The target was the sporulation protein YqfC from Clostridiales Family XVII. Incertae Sedis: MSGKGRTIQRFTEILEIPPEVLVNVPRVEVVGHLQFRVENHRGLEQYEPHRVVLRIPDGRLIVTGRELVIGWIDKNELLVTGQVRSLVFKAGNL

The starting binder was an antibody Fv, its heavy (H:) and light (L:) chains each numbered sequentially: VH: EVQLLESGGGLVQPGGSLRLSCAASGFTYIDLLNSWVRQAPGKGLEWVSSISTSSGNTYYADSVKGRFTISRDNSKNTLYLQMNSLRAEDTAVYYCARHLYSESSGSLNTDVWGQGTTVTVSS VL: QAVLTQPASLSASPGASASLTCTLRSGVSVGDYFIYWYQQKPGSPPQYLLRYYSDSLKQQGSGVPSRFSGSKDASANAGILLISGLQSEDEADYYCMIQPSGRWVFGGGTKLTVL

Predicted structure:
């Protein structure tokens, strides 16, 4: 009871992020290793076919892969396709 | 090489309906965004509607929202535009366009356009 | 009030260069977008030329000569299509476009005449 209850409660707490926090975090959608889409980014810092570095409110999102292609980008949204190998969130004190 | 073929245009009375189709032929590619763009006689390009392959989200110009419906049949690699309640100002050449990603080369030809299909709305 | 503004026409001599501008309205920053460029000749569909986000992130359309290039003028909030070494076949209508959240927004087009 206690072990499972704590695990469920922690999972529920993660899933119930307050709305005001959601406007300040990146939202990432990944479809397998084929593509990813990011909302609430703060700009594209670096692009290479093997590496995309995206500024986010509290640091960087670093994506590595092969043949990465920017599908589109605007102020709020970035779509990348290609072979995605890793996604890493780095705190602002890189 | 990828080619896009529009069909379904014609002469129709105001208030009528037409369904446009856009079939892709050639090599298989991963589509990113599928769009309809129209051009009235002597006028510039006007975006009509898009459907995102990744999210399935649909987008419409204000001038057609509620009257037109974009859809895609992934199994047939075919894009559709259902046009209802047509008006004279919908008269145009309708192009389909697709953002494509080539799996084999990694090269992106960001847009491929069809030859267009003509819609005339006249009484 | 238009999101993208292009001059209606531009003339230039063979062998010269043409600089076509695409100005974004206030509140829409050119730095946030790829600027797409299309060429359209009479009776034909538009043809993709190139897109430009930055010098490190740009793409030329397949078969598009290198004399077509893109850039941005941040102080003018504008995308630029430069066509150098103008040839008679460059006479066409030119459209710019941006993709806010997957939507397509076109400029009004510039008719380029090569005299």
């Amino acid at each position: 009871m206690s072990g499972k209850g704590r695990t469920i409660q922690r999972f529920t707490e993660i899933l119930e992020i307050p709305p005001e926090v959601l406007v300040n975090v990146p939202r990432v959608e990944v479809v397998g290793h084929l593509q990813f889409r990011v909302e609430n980014h703060r700009g594209l810092e670096q692009y290479e076919p093997h590496r995309v570095v995206l500024r986010i409110p509290d640091g960087r999102l670093i994506v590595t892969g092969r043949e990465l292609v920017i599908g589109w980008i605007d102020k709020n949204e970035l779509l990348v396709t290609g072979q995605v190998r890793s996604l890493v969130f780095k705190a602002g004190n890189l | 090489e990828v080619q896009l073929l529009e069909s379904g245009g014609g002469l129709v009375q105001p208030g009528g309906s037409l369904r446009l189709s856009c079939a892709a032929s050639g090599f298989t590619y991963i589509d990113l965004l599928n769009s309809w763009v129209r051009q009235a006689p002597g006028k510039g390009l006007e975006w009509v509607s898009s459907i995102s392959t990744s999210s399935g989200n649909t987008y419409y110009a204000d001038s057609v929202k509620g009257r037109f419906t974009i859809s895609r049949d992934n199994s047939k690699n075919t894009l559709y535009l259902q046009m209802n309640s047509l008006r004279a100002e919908d008269t145009a050449v309708y192009y389909c366009a697709r953002h494509l990603y080539s799996e084999s080369s990694g090269s992106l030809n960001t847009d491929v356009w069809g030859q267009g299909t003509t819609v005339t709305v006249s009484s | 009030q238009a999101v993208l503004t292009q001059p209606a026409s531009l003339s230039a001599s063979p062998g010269a260069s043409a600089s076509l501008t695409c100005t974004l309205r206030s509140g829409v920053s050119v730095g946030d977008y790829f600027i797409y460029w299309y060429q359209q000749k009479p009776g034909s569909p538009p043809q993709y030329l190139l897109r430009y986000y930055s010098d490190s992130l740009k793409q030329q359309g397949s078969g598009v000569p290198s004399r077509f290039s893109g850039s941005k003028d941040a102080s003018a909030n504008a995308g630029i299509l430069l066509i150098s070494g103008l040839q008679s076949e460059d006479e066409a209508d030119y459209y710019c476009m941006i993709q806010p959240s997957g939507r397509w927004v076109f400029g009004g087009g510039t008719k380029l005449t090569v005299l």

Every structure and effect described here came from computational prediction of the complex, and none was measured.

The first design combined H:Y101R in CDR-H3 with L:Y53L in CDR-L2 and ranked about level with the start, which remained the incumbent. H:Y101 had rested on the target's V69 and T81, whereas the arginine formed a salt bridge and a backbone hydrogen bond with target E67. The leucine preserved the contact of L:Y53 with target I73.

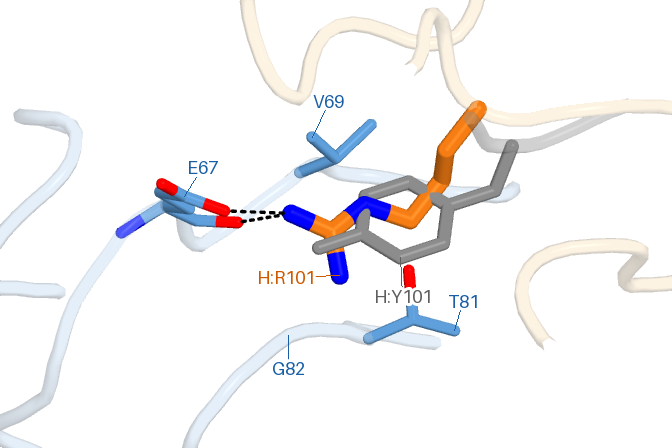
H:Y101R, with the old side chain in gray, the new one in orange and target residues E67, V69 and T81 in blue. Here and below, any dashes link polar atoms that lie close in one sampled model; the discussion ignores those that don't recur across predictions.

Pairing H:Y101W with L:Y33A in CDR-L1 made the modelled interaction much weaker. The heavy-chain tyrosine had covered target V69 and T81, and the light-chain one had lain against target D74. The variant could not be placed reliably, leaving it unclear whether added bulk, lost packing or both were responsible.

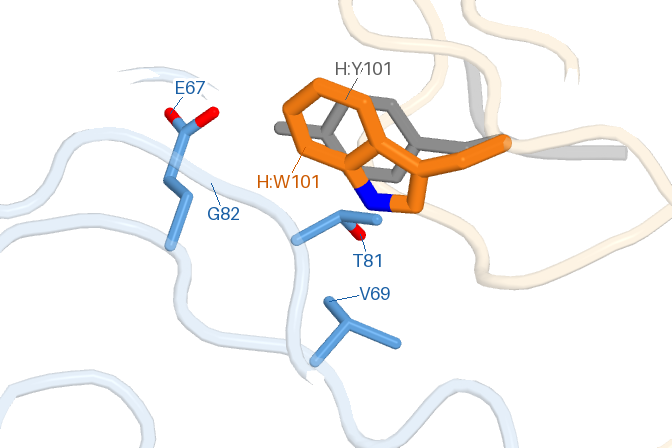
H:Y101W beside target residues E67, V69 and T81.

H:Y101V alone ranked better and became the incumbent. The valine stayed against target T81 but no longer met V69 in this model. A compact, β-branched side chain may have fitted this strand surface more easily than a ring, although no new contact accounted for the gain.

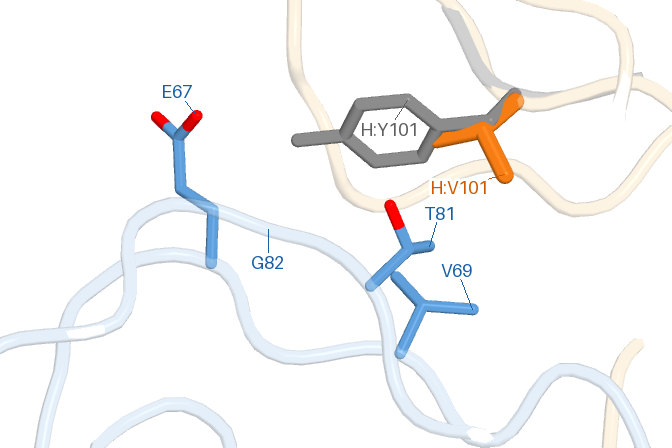
H:Y101V beside target residues E67, V69 and T81.

A design carrying H:S107R in CDR-H3 and L:Y53G ranked far worse, and its position on the target was uncertain. The serine had held no persistent contact, while the tyrosine had leaned on target I73. Unlike the earlier leucine, glycine offered no hydrophobic replacement for the ring, a plausible cost that could not be separated from the arginine's effect.

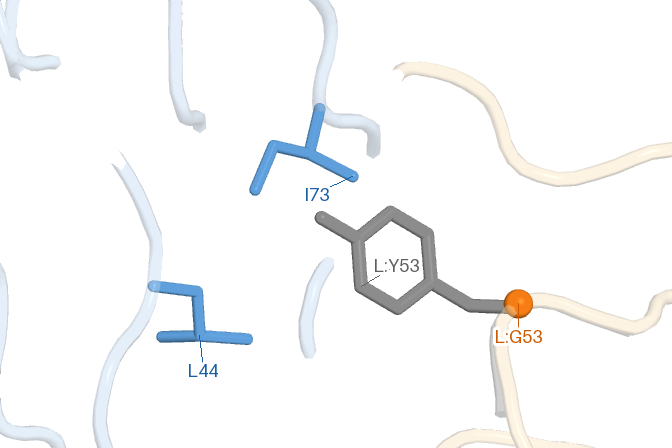
L:Y53G superimposed on the incumbent's pose, with target residues L44 and I73.

With the framework substitution L:R51Y, the modelled interaction weakened sharply. The arginine had hydrogen-bonded to the backbone of target I70 and G71, and no dependable arrangement emerged without it. A guanidinium group can donate hydrogen bonds to neighbouring carbonyls together, which tyrosine probably could not reproduce.

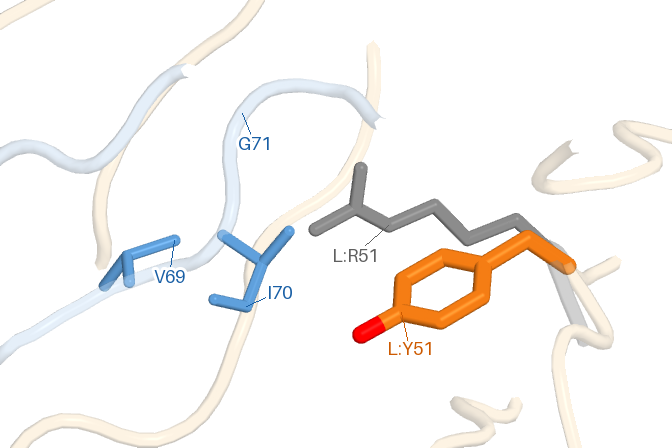
L:R51Y with target residues V69, I70 and G71.

On its own, L:Y33A ranked worse than the incumbent. The tyrosine's packing against D74, in a target loop, gave way to a glancing contact between alanine and target I73. A methyl group seemed too small to cover the same surface.

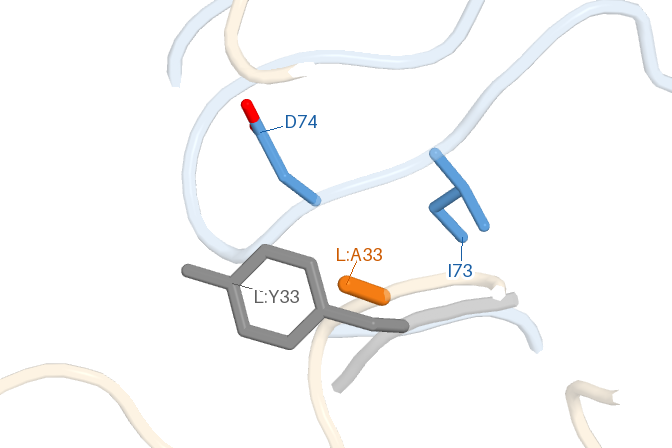
L:Y33A with target residues I73 and D74.

When H:S107D accompanied L:Y33A, the design ranked far worse. The alanine again only grazed target I73, and neither serine nor aspartate at H:107 engaged the target consistently. The larger drop than with L:Y33A alone suggested a further cost from the aspartate, which the contacts did not explain.

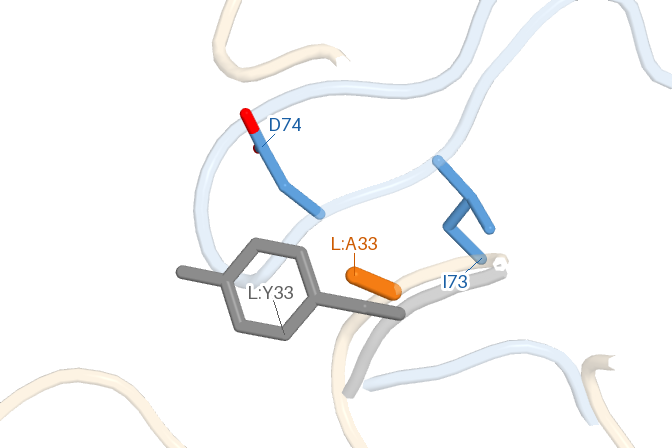
L:Y33A in the design also carrying H:S107D, with target residues I73 and D74.

In CDR-L3, L:S101D left the modelled interaction far weaker. The serine had hydrogen-bonded to target D74 through both its backbone and its side chain, and the variant had no reliable placement. Exchanging a hydroxyl for a carboxylate beside D74 probably turned a hydrogen bond into a repulsion.

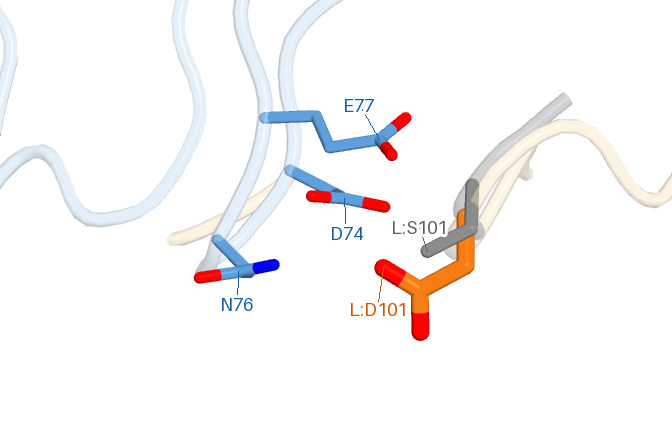
L:S101D superimposed on the incumbent's pose, with target residues D74, N76 and E77.

The CDR-H3 substitution H:G106L weakened the modelled interaction. Leucine reached target E67, where glycine had made no lasting contact. Setting a hydrocarbon beside a charged residue may have offered too little to repay the loss of glycine's backbone freedom.

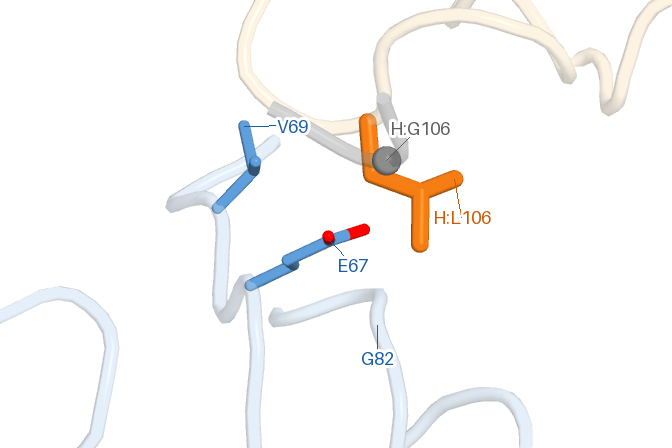
H:G106L near target residues E67, V69 and G82.

Together, H:E103Y in CDR-H3 and L:G102R in CDR-L3 strengthened the modelled interaction, and both were carried forward. The tyrosine brushed target L34 and E67, where the glutamate had lacked a stable partner. The arginine lay against target W72, which glycine had scarcely reached, and formed a salt bridge with target E77, though it also approached the target's positive R37.

Elsewhere, H:L33 lost its contact with target W72, H:S54 its contact with target Q35, and L:Y36 its hydrogen bond to the target's G71 backbone. The arginine's contacts might have outweighed these losses, but removing a negative charge near target E67 could also have helped.

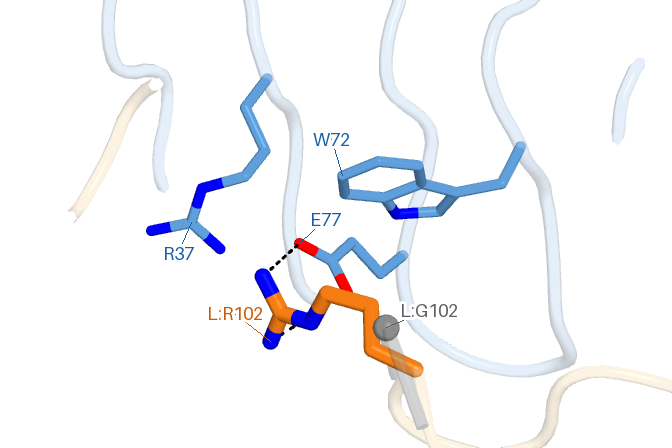
L:G102R with target residues R37, W72 and E77.

H:S107A made no appreciable difference to the ranking, and the incumbent kept its serine. Both side chains only skimmed target V69. The hydroxyl therefore seemed dispensable, at least when its replacement was similarly small and uncharged.

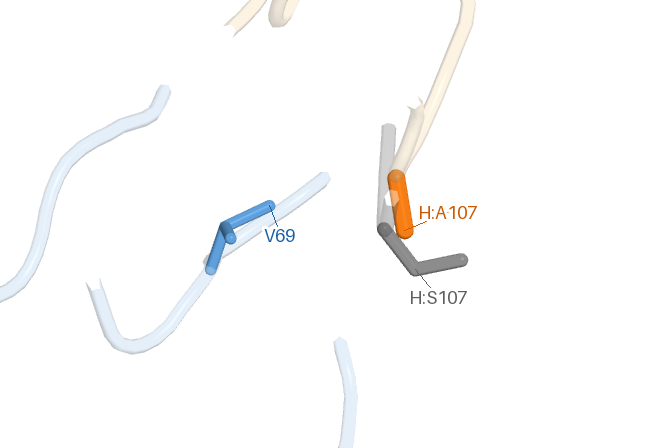
H:S107A near target residue V69.

A design with L:P100D in CDR-L3 ranked better and took over as the incumbent. Proline had been in marginal contact with target D74, and the aspartate put a like charge close to that residue, so the local chemistry did not explain the gain. However, H:L33 returned to target W72, and L:Q99 also settled against it. Releasing proline's constraint on the backbone may have let the loop adjust around the tryptophan.

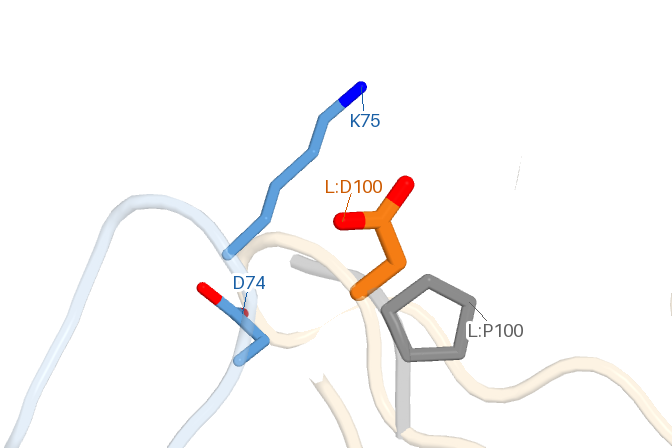
L:P100D beside target residues D74 and K75.

Combining H:L33F in CDR-H1 with L:Y33H greatly weakened the modelled interaction. Each new side chain kept its predecessor's partner, the phenylalanine on target W72 and the histidine on target D74. Their neighbours H:L32 and L:F34, however, both lost contact with W72. The larger phenylalanine may have crowded that site, or the histidine may have supported its loop less well than tyrosine. Neither substitution was tested alone.

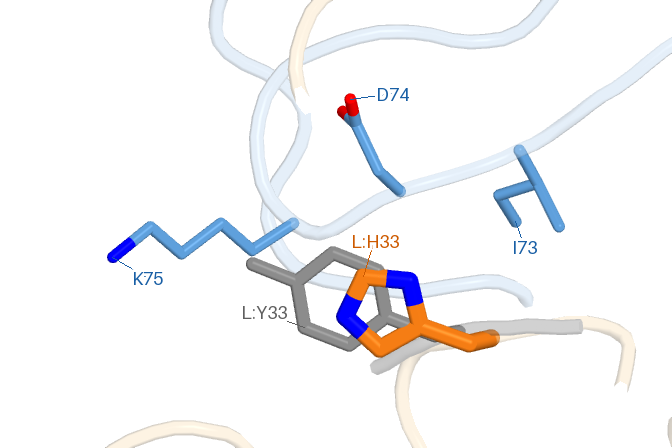
L:Y33H with target residues I73, D74 and K75.

L:R51S ranked far worse than the incumbent. The short serine made no sustained contact where arginine had bonded to the backbone of target I70 and G71. The heavy chain's contacts shifted as well: H:L32 gained target G71 and lost W72, H:N109 gained a hydrogen bond to the G71 backbone, and H:H99 no longer rested against G71. With both a large and a small replacement faring badly, arginine's combination of reach and hydrogen-bond donors appeared to be what mattered.

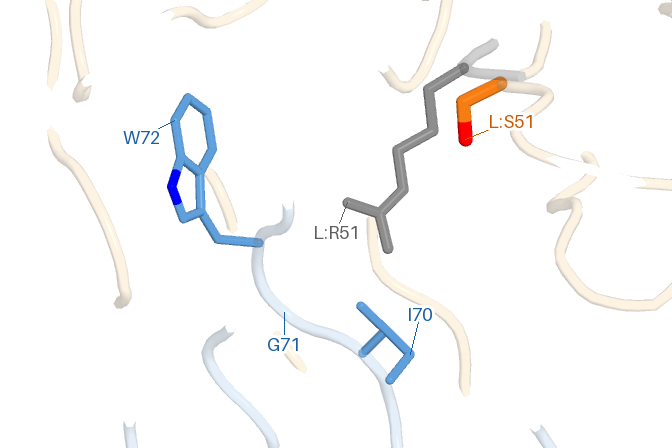
L:R51S with target residues I70, G71 and W72.

After L:D100G, the modelled interaction was weaker, and the aspartate was retained. Glycine removed the like charge beside target D74 and touched that residue only lightly, while H:H99 lost its packing against target G71. The earlier gain at L:100 was thus unlikely to have come from flexibility alone. Aspartate may have favored a loop shape that neither rigid proline nor mobile glycine held as well.

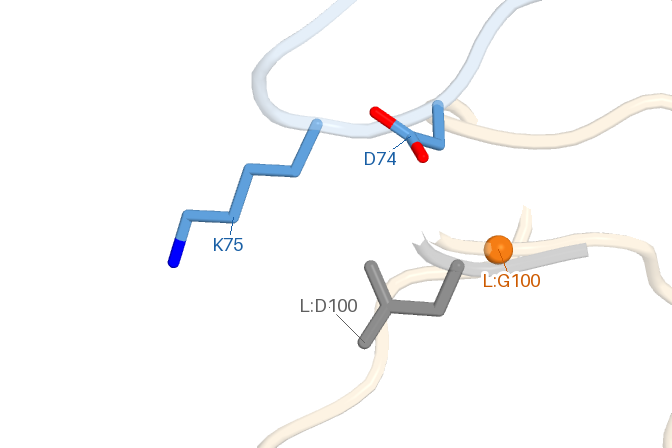
L:D100G beside target residues D74 and K75.

The pairing of H:S52D in CDR-H2 with H:N109F in CDR-H3 ranked better, and both substitutions entered the incumbent. Where serine had had no regular partner, aspartate formed a salt bridge with target R37. The phenylalanine merely grazed target G71, giving up the asparagine's packing on V69 and its hydrogen bond to the I70 backbone.

Around them, H:L108 came to rest on target V69, H:L32 exchanged target L79 and T81 for G71, and H:H99 lost a hydrogen bond to the G71 backbone. The salt bridge was an appealing explanation, since it supplied a counter-charge to a target arginine lying close to L:R102, but its share of the gain was not isolated.

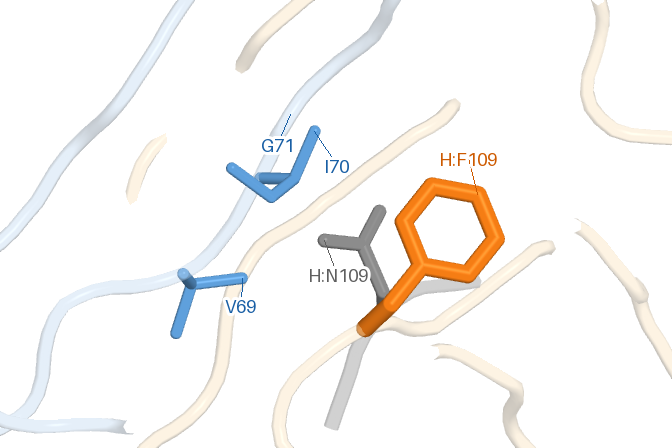
H:N109F with target residues V69, I70 and G71.

Two CDR-H3 substitutions, H:L100I and H:Y103L, left the ranking essentially unchanged and were not kept. Neither residue at H:100 engaged the target steadily, and leucine at H:103 lost the tyrosine's faint contact with target E67. H:S107 gained a hydrogen bond to E67, while H:S54 lost one to target Q35 and H:L108 parted from target V69. An aromatic ring at H:103 did not appear essential.

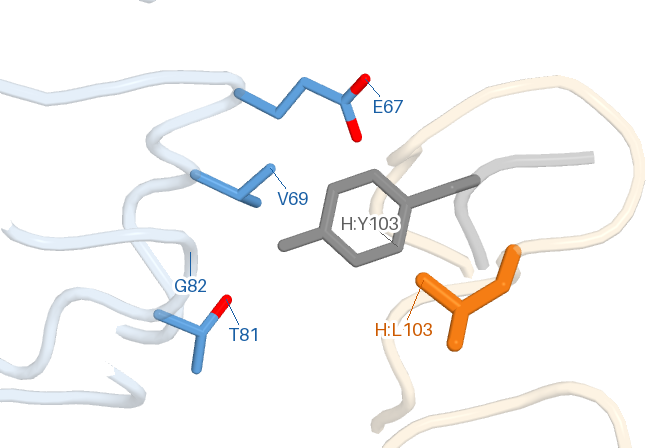
H:Y103L near target residues E67, V69 and T81.

The best design overall carried H:S52D, H:Y101V, H:E103Y, H:N109F, L:P100D and L:G102R, and it ranked far better than the start, with a confidently predicted interface: VH: EVQLLESGGGLVQPGGSLRLSCAASGFTYIDLLNSWVRQAPGKGLEWVSSIDTSSGNTYYADSVKGRFTISRDNSKNTLYLQMNSLRAEDTAVYYCARHLVSYSSGSLFTDVWGQGTTVTVSS VL: QAVLTQPASLSASPGASASLTCTLRSGVSVGDYFIYWYQQKPGSPPQYLLRYYSDSLKQQGSGVPSRFSGSKDASANAGILLISGLQSEDEADYYCMIQDSRRWVFGGGTKLTVL

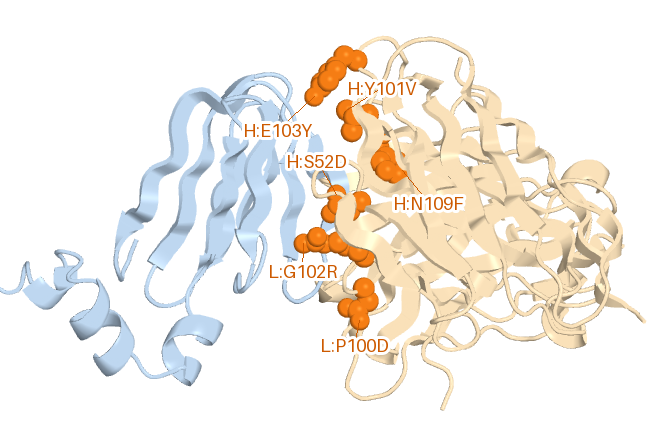
The whole final complex, with the target in pale blue, the binder in pale orange and the side chains that differ from the start as orange spheres.

Taken together, the predictions favored a binder that covered the target's strand from V69 to I73 with hydrophobic side chains while hydrogen-bonding to its backbone. Arginine at L:51 supplied those bonds, and neither tyrosine nor serine could stand in for it. The aliphatic H:V101 and H:L108 covered target V69, while H:L32, H:L33, L:Q99 and L:R102 gathered around target W72. L:F34, L:Y53 and L:L57 covered target I70 and I73 and extended to L44 and Y47.

Around that core, the favored side chains were polar or charged. Tyrosine at L:33 and serine at L:101 met target D74, L:D32 lay against target K75, and H:S54 hydrogen-bonded to target Q35. Arginine at L:102 paired with target E39 and E77, and aspartate at H:52 with target R37, although each arrived alongside another substitution. Aspartate was preferred to proline or glycine at L:100 despite the nearby D74, yet it was strongly disfavored at L:101, so charge had to be judged position by position.

The predictions also argued against trimming L:Y33 to alanine or replacing H:G106 with leucine. On the less direct evidence of paired substitutions, they discouraged tryptophan at H:101, phenylalanine at H:33, histidine at L:33, glycine at L:53 and a charge of either sign at H:107.